The starting design was a 117-residue nanobody (VHH) modelled against a glyoxalase from Gammaproteobacteria. All structures and effects on binding described here were computed, not measured. Numbering runs sequentially along each chain rather than following an antibody scheme.

Target sequence: MRSIEDFKPFVPSKDYETSKAFYQCMGFTVSWDASEVCEIDTGFGYRFLLLPKNHNNYGESLMLHFMVDSAQAWHDHFESVELCKKFPMTRTAPPTLQPWGLLVAYVWDPAGVLLHFAERPDTDARRQDAGESSSDMSE

Starting nanobody sequence: QLQLVESGGGLVQAGGSMRLSCAASGSISSYSAGWHRQAPGKQRELVAAILLEALIYDDSVKGRFTISRDNTKNTVYLQMNSLKVEDTAVYYCARDLTSGYRITNYWGQGTQVTVSS

Folding the sequences together gives this model.
Amino acid sequence: MRSIEDFKPFVPSKDYETSKAFYQCMGFTVSWDASEVCEIDTGFGYRFLLLPKNHNNYGESLMLHFMVDSAQAWHDHFESVELCKKFPMTRTAPPTLQPWGLLVAYVWDPAGVLLHFAERPDTDARRQDAGESSSDMSE
Amino acid sequence: QLQLVESGGGLVQAGGSMRLSCAASGSISSYSAGWHRQAPGKQRELVAAILLEALIYDDSVKGRFTISRDNTKNTVYLQMNSLKVEDTAVYYCARDLTSGYRITNYWGQGTQVTVSS
Repeated sequence: MRSIEDFKPFVPSKDYETSKAFYQCMGFTVSWDASEVCEIDTGFGYRFLLLPKNHNNYGESLMLHFMVDSAQAWHDHFESVELCKKFPMTRTAPPTLQPWGLLVAYVWDPAGVLLHFAERPDTDARRQDAGESSSDMSE
Repeated sequence: QLQLVESGGGLVQAGGSMRLSCAASGSISSYSAGWHRQAPGKQRELVAAILLEALIYDDSVKGRFTISRDNTKNTVYLQMNSLKVEDTAVYYCARDLTSGYRITNYWGQGTQVTVSS
């Protein structure tokens, strides 16, 4: 029998302590810290390893994609904890239906790592603009 | 104001081919583009997309439809072959502009594709 017991990507940081605090503010936990690497536990069965180095701004090329039940709930959570106010080098974007068919709330972490909090469209709950060109204009 | 103009729709017999075009009225830099469709009484669904360099297709159109992009014409295409009556829908183009930390989505007005048996 073959098995994989865990799968953990390495995620860079520019400032290790700042990135740890950012993910804790987001609601994740640091399950262990070995000074040159720590484990960030999402609390939903998935983990990644945070590194203190960001060679050649690698973080700005890295994307993490989380499939979630509600992109809006995650975005609301980031607003409620004042994530980007507390970490002004970071950014969030509210969920919108993306050209590739998922409803995605975005987060850029302190190293520029792009996080997707992505939800599959739901036929009962979804609001759709049928063919109107994009603008902020409301009818 | 950036606008998307879809063209190429119309009436076609089952088994036929059709090519949809989606031209943007101004400069757009994006990592993604997509074609969605909405049949009468159904929700809008993804048909095909470009995400970065990856091509994504709904299972119902794999092998029959091809999405592509011509950056010199700022245009995204959907080549539809071996068309079925079930492909009848209004087809919508979607594109994004990502600039720094801003992501803005644009949708076309839709073009009707009708496949007759």

The nanobody sat across a target loop carrying Pro99 and Trp100 and the strands beside it. Binder Ser32 touched both loop residues, Ala94 and Asp96 lay against the proline, and His36 hydrogen-bonded to its backbone. Binder Leu46, Ala49 and Leu51 gathered around the tryptophan. Along the strands, CDR3 placed Tyr101 against target Arg91 and Trp108, and Ile103 against target Tyr106 and Trp108, while its Asn105 hydrogen-bonded to target Thr96 and the Leu97 backbone. This design was the initial baseline, and all replacements were made in the binder.

The first design carried Gly34→Val, at a CDR1 glycine that grazed target Pro99. It came out behind in the prediction and was set aside. The variant could not be placed reliably on the target, so its contacts were unknown. A branched side chain may have crowded the loop where glycine had left room.

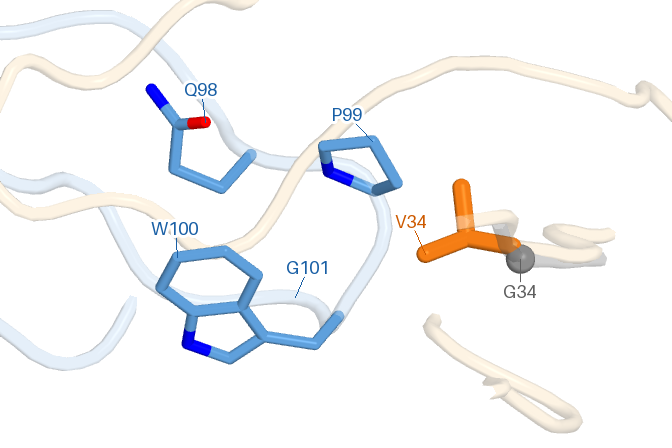
Gly34→Val overlaid on the baseline pose, with the old residue in gray, the new one in orange and target Gln98, Pro99, Trp100 and Gly101 in blue. These views use one predicted model apiece and draw its polar contacts as dashes; the text counts only contacts that most of the models share.

Ala33→Tyr changed the neighbouring CDR1 residue, also in light contact with target Pro99. This design underperformed in silico, leaving the baseline in place. No dependable binding geometry emerged, possibly because a large aromatic ring was hard to accommodate at this point in CDR1.

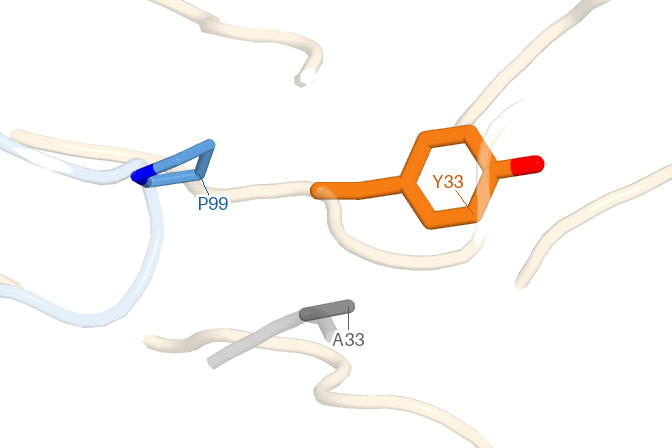
Ala33→Tyr beside target Pro99.

At the base of CDR3, Ala94→Leu enlarged a side chain that rested on target Pro99. The replacement was predicted to destabilize the complex and was dropped. Although the resulting pose was uncertain, a plausible reading was that alanine's methyl group already filled the space beside the proline ring.

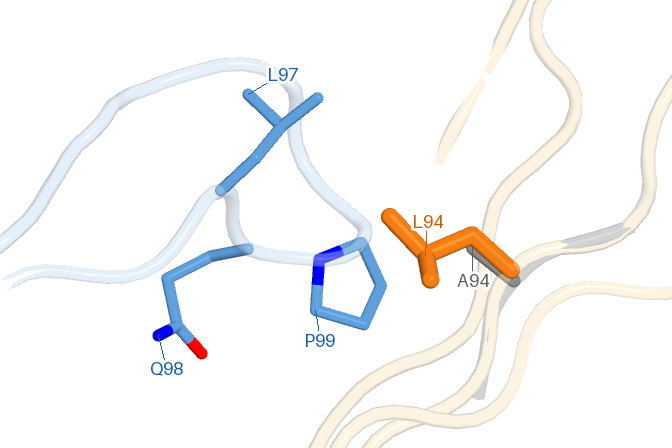
Ala94→Leu superimposed on the baseline pose, with target Leu97, Gln98 and Pro99.

Ser32→Val altered the CDR1 serine lying against target Pro99 and Trp100. The prediction put it behind the baseline, which stood. The model offered no trustworthy arrangement to inspect. Valine adds a branch close to the backbone and lacks the hydroxyl, and either difference could have spoiled a close fit to the loop.

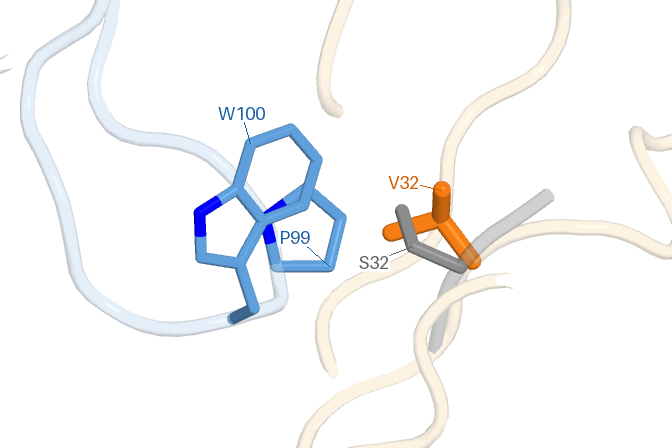
Ser32→Val overlaid on the baseline pose beside target Pro99 and Trp100.

Thr98→Gln + Arg102→Gln changed two CDR3 residues, neither in persistent contact with the target. The pair outperformed the starting design in silico and became the baseline. The nanobody shifted: its Gln102 now brushed target Trp108, its Gln98 still had no regular partner, and its Tyr101 gained contact with target Gly112. Removing a positive charge in the vicinity of target Arg91 may have helped CDR3 settle, but neither replacement could be credited alone.

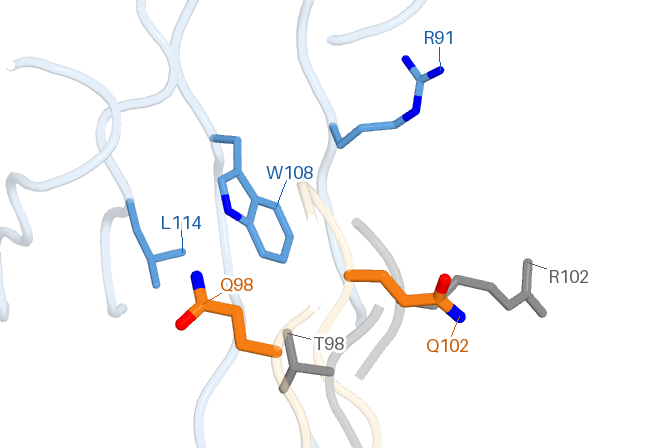
Thr98→Gln + Arg102→Gln with target Arg91, Trp108 and Leu114.

Tyr101→Arg exchanged the CDR3 ring that lay against target Arg91, Trp108 and Gly112. The design came out about level in the prediction, and tyrosine was retained. Arginine kept contact with target Trp108, hydrogen-bonded to the backbone of target Met89 and used its own backbone to bond with target Arg91. It also brought its positive charge near target Lys14, a repulsion that may have offset those bonds.

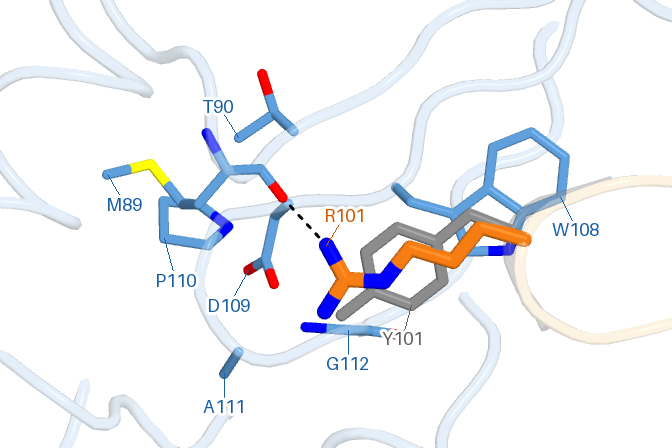
Tyr101→Arg among target residues including Met89, Trp108 and Gly112.

Ser32→Phe put an aromatic ring where the baseline serine touched target Trp100. It was predicted to destabilize the complex severely and was not kept. No convincing pose was found. Together with the valine result, this suggested that binder position 32 had little room for added bulk, even with a tryptophan nearby as a potential stacking partner.

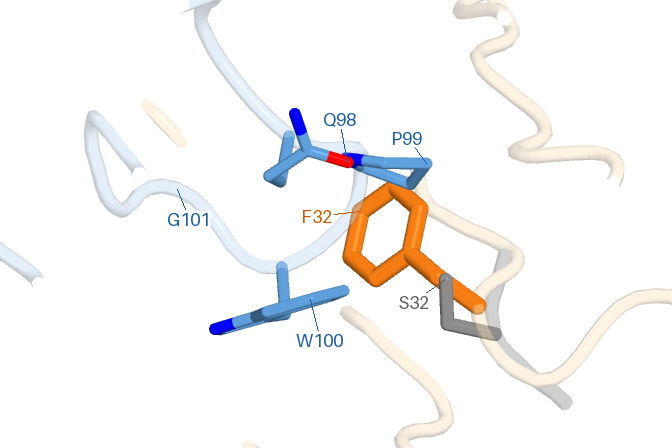
Ser32→Phe laid over the baseline pose, with target Gln98 through Gly101.

Ile103→Val shortened the CDR3 side chain resting on target Tyr106 and Trp108. Computed performance was essentially unchanged, and the baseline kept isoleucine. Valine reached both of the same aromatic residues, so this patch seemed to accept either branched hydrophobic side chain, with little dependence on the extra carbon.

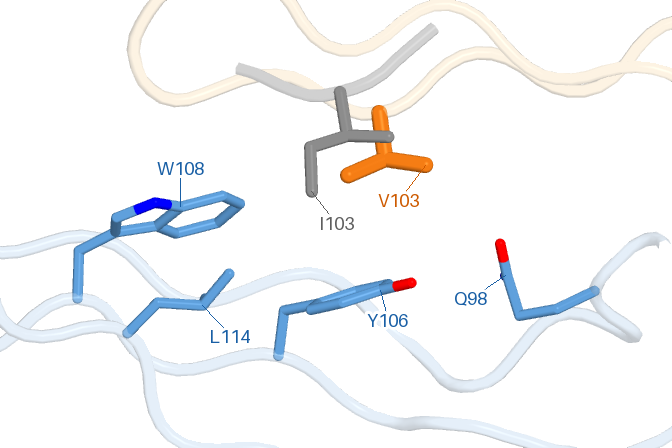
Ile103→Val with target Gln98, Tyr106, Trp108 and Leu114.

Asp96→Gly removed a CDR3 side chain that sat against target Pro99. This design came out ahead in the prediction and was carried forward as the baseline. Glycine made only glancing contact with the proline. A carboxylate is costly to strip of water and a proline ring offers it no hydrogen bond, so removing it may have relieved an unfavorable contact. Extra room or backbone freedom could also have contributed.

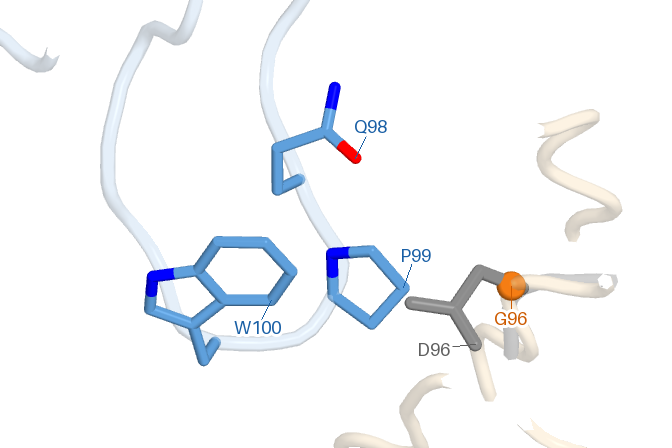
Asp96→Gly near target Gln98, Pro99 and Trp100.

Tyr101→Ile replaced a residue that, in this baseline, lay against target Arg91, Trp108 and Gly112. The tyrosine also hydrogen-bonded to target Glu60 and the Gly112 backbone, and through its own backbone to Arg91. The design underperformed by a wide margin in silico and was discarded. Isoleucine still touched Arg91 and Trp108, but the hydrogen bonds disappeared, the pose moved, and binder Tyr31 lost contact with target His116. Since arginine had been tolerated on the previous baseline, the site probably called for reach and polar groups as well as hydrophobic surface.

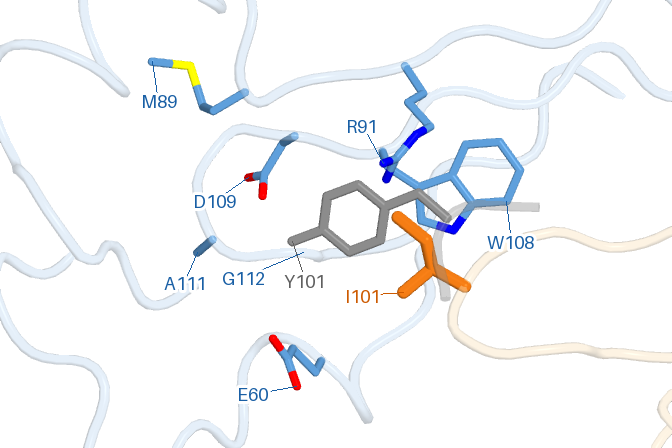
Tyr101→Ile among target residues including Glu60, Arg91, Trp108 and Gly112.

Tyr31→Ala + Ala49→Met combined changes in CDR1 and CDR2. The tyrosine lay against target Met63, Trp100, Leu114 and His116 and hydrogen-bonded to that histidine, while the alanine touched target Trp100. The pair fell far behind in the prediction, and the baseline held. Its placement on the target was unresolved. Loss of the broad tyrosine contact, crowding of the tryptophan by methionine, or both could have been responsible.

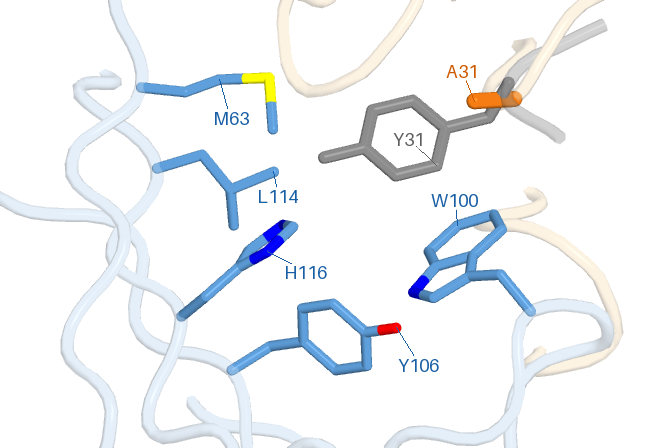
Tyr31→Ala with target Met63, Trp100, Tyr106, Leu114 and His116.

Ser32→Asp + Leu51→Glu introduced two acids, one where serine met target Pro99 and Trp100 and the other where the CDR2 leucine met Trp100. Strong destabilization of the complex was predicted, and neither replacement was kept. The model did not settle on a pose. Two negative charges were probably a poor match for this largely nonpolar loop surface, though their separate effects were unknown.

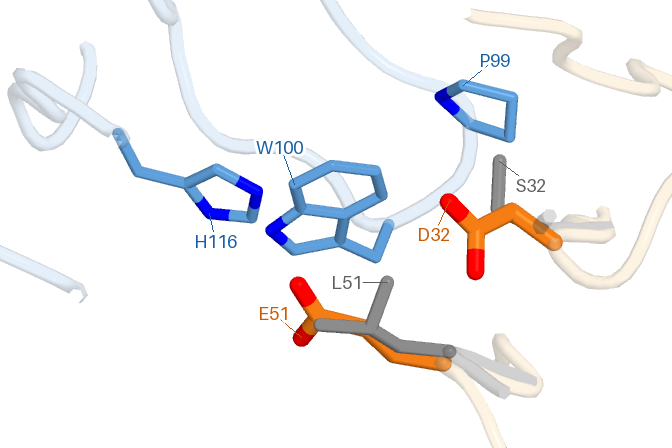
Ser32→Asp + Leu51→Glu overlaid on the baseline pose, with target Pro99, Trp100 and His116.

Tyr31→Leu + Gly96→Ile changed the ring spanning target Met63, Trp100, Leu114 and His116, along with the glycine that skimmed target Pro99. In silico the design underperformed heavily, so the baseline was unchanged. There was no reliable structure from which to read contacts. Leucine could not have supplied the tyrosine's side-chain hydrogen bond, and isoleucine put bulk back beside the proline, so either might explain the result.

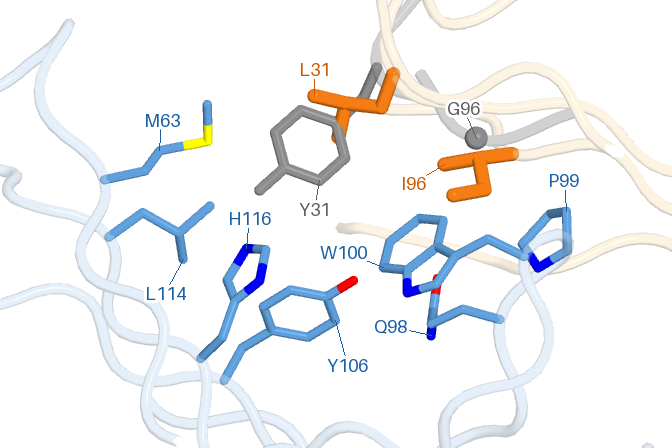
Tyr31→Leu + Gly96→Ile among target residues including Met63, Pro99, Trp100 and His116.

Ser32→Leu + Tyr101→Met altered the serine against target Pro99 and Trp100 and the tyrosine engaging target Glu60, Arg91, Trp108 and Gly112. This combination came out far behind in the prediction and was dropped. Its binding geometry remained undefined. Leucine may have crowded the loop, as suspected for valine and phenylalanine, while methionine lacked the tyrosine's hydroxyl. The design did not separate these possibilities.

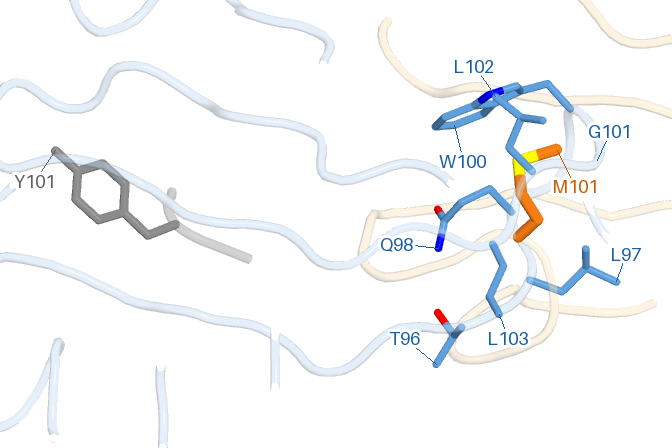
Tyr101→Met in the variant superimposed on the baseline pose, with target residues including Thr96, Leu97, Gln98 and Trp100.

Ala33→Ile placed a branched hydrophobic residue where alanine lightly touched target Pro99. It was predicted to destabilize the complex greatly, and alanine stayed. As with tyrosine here, no credible pose resulted. Bulky, largely nonpolar side chains at this position may have disturbed how CDR1 met the target loop.

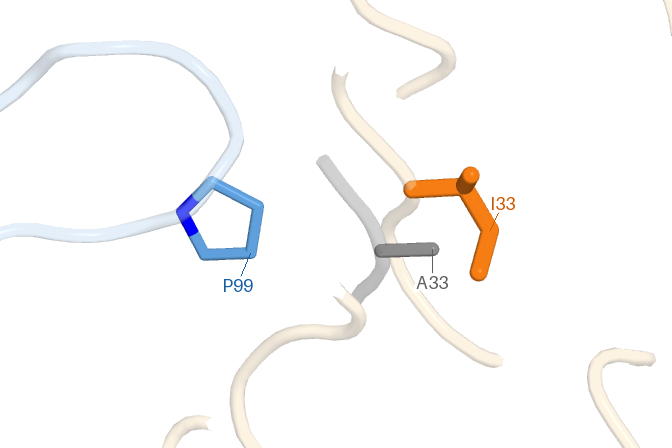
Ala33→Ile next to target Pro99.

Tyr31→Phe + Gln102→Arg removed the hydroxyl from the ring contacting target Met63, Trp100, Leu114 and His116, and restored arginine where glutamine brushed target Trp108. The design underperformed the baseline in silico and was not adopted. Phenylalanine held on to Met63 and Trp100 but lost Leu114 and His116, including the hydrogen bond. Arginine grazed target Arg91 and Trp108, and binder Tyr101 lost its bond to target Glu60. The missing hydroxyl and the neighbouring positive charges were both plausible causes.

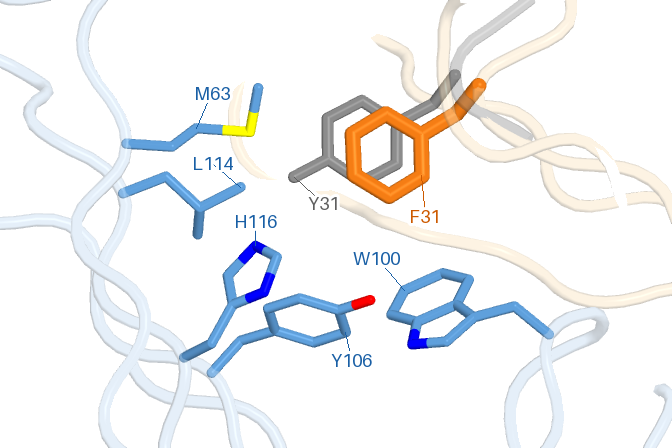
Tyr31→Phe with target Met63, Trp100, Tyr106, Leu114 and His116.

Ala33→Asp gave a short acidic side chain to the CDR1 position at the edge of target Pro99. The replacement was predicted to stabilize the complex, and this design became the baseline. Aspartate touched the proline just as lightly as alanine had, so the contacts did not explain the gain. It may have supported the local shape of CDR1 in a way that tyrosine and isoleucine could not.

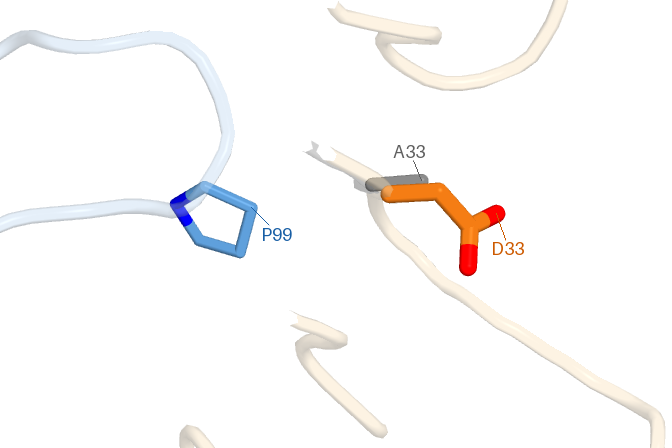
Ala33→Asp alongside target Pro99.

Gln98→Asn + Gln102→Glu modified two CDR3 glutamines, the first in light contact with target Trp108 and Leu114 and the second with Trp108 alone. The prediction placed the pair far behind, and both glutamines were kept. Asparagine only skimmed Leu114, and glutamate only skimmed Trp108. The nanobody moved, separating its Tyr31 from target Leu114 and its Tyr101 from target Trp108 and Gly112. One or both of these peripheral positions seemed to influence how the tyrosines were seated.

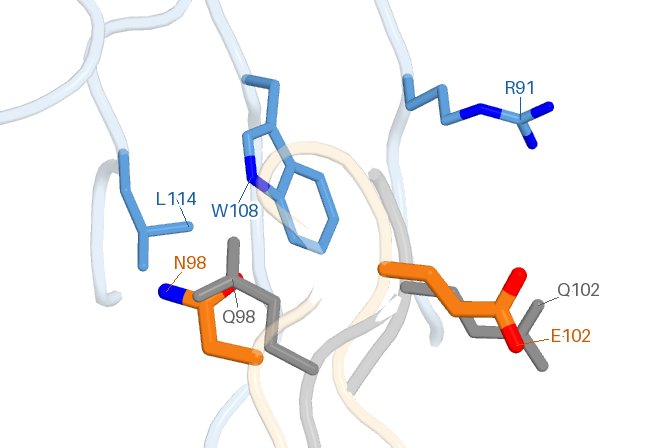
Gln98→Asn + Gln102→Glu with target Arg91, Trp108 and Leu114.

The best design overall carried Ala33→Asp + Asp96→Gly + Thr98→Gln + Arg102→Gln. It came out far ahead of the starting design in the prediction, with an interface modelled at moderate confidence.

Final nanobody sequence: QLQLVESGGGLVQAGGSMRLSCAASGSISSYSDGWHRQAPGKQRELVAAILLEALIYDDSVKGRFTISRDNTKNTVYLQMNSLKVEDTAVYYCARGLQSGYQITNYWGQGTQVTVSS

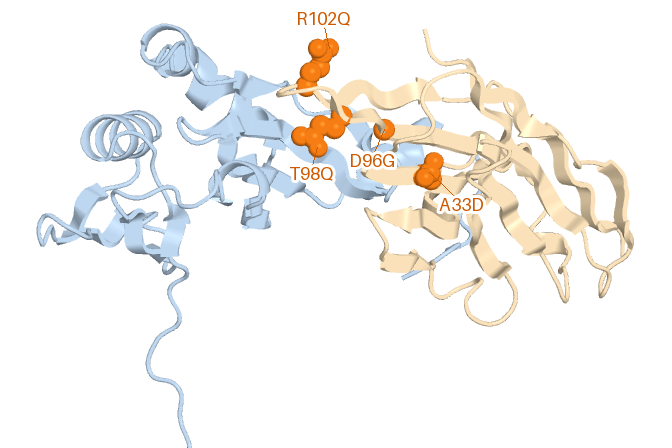
The whole final complex, with the target in pale blue, the binder in pale orange and side chains that differ from the start as orange spheres.

Taken together, the predictions favored a close fit around target Pro99 and Trp100, with small binder residues at Ser32, Gly34, Ala94 and Gly96. Binder Leu46, Ala49, Leu51 and Ile56 gave the tryptophan a nonpolar surround, while His36 and Asn105 hydrogen-bonded to the loop and adjoining strand, although none of these six was varied alone. Two binder tyrosines combined broad contact with hydrogen bonding: Tyr31 to target His116, and Tyr101 to target Glu60. Arginine was tolerated at binder position 101, and either isoleucine or valine at 103 served against target Tyr106 and Trp108. At the binder's margins, the predictions preferred aspartate at 33 and the glutamine pair at 98 and 102.

They disfavored added bulk at binder positions 32, 34 and 94, large hydrophobic residues at 33, and isoleucine at 101. Paired replacements also argued, less directly, against giving up Tyr31, placing acids at 32 and 51 against the target loop, or exchanging the two glutamines for even close relatives.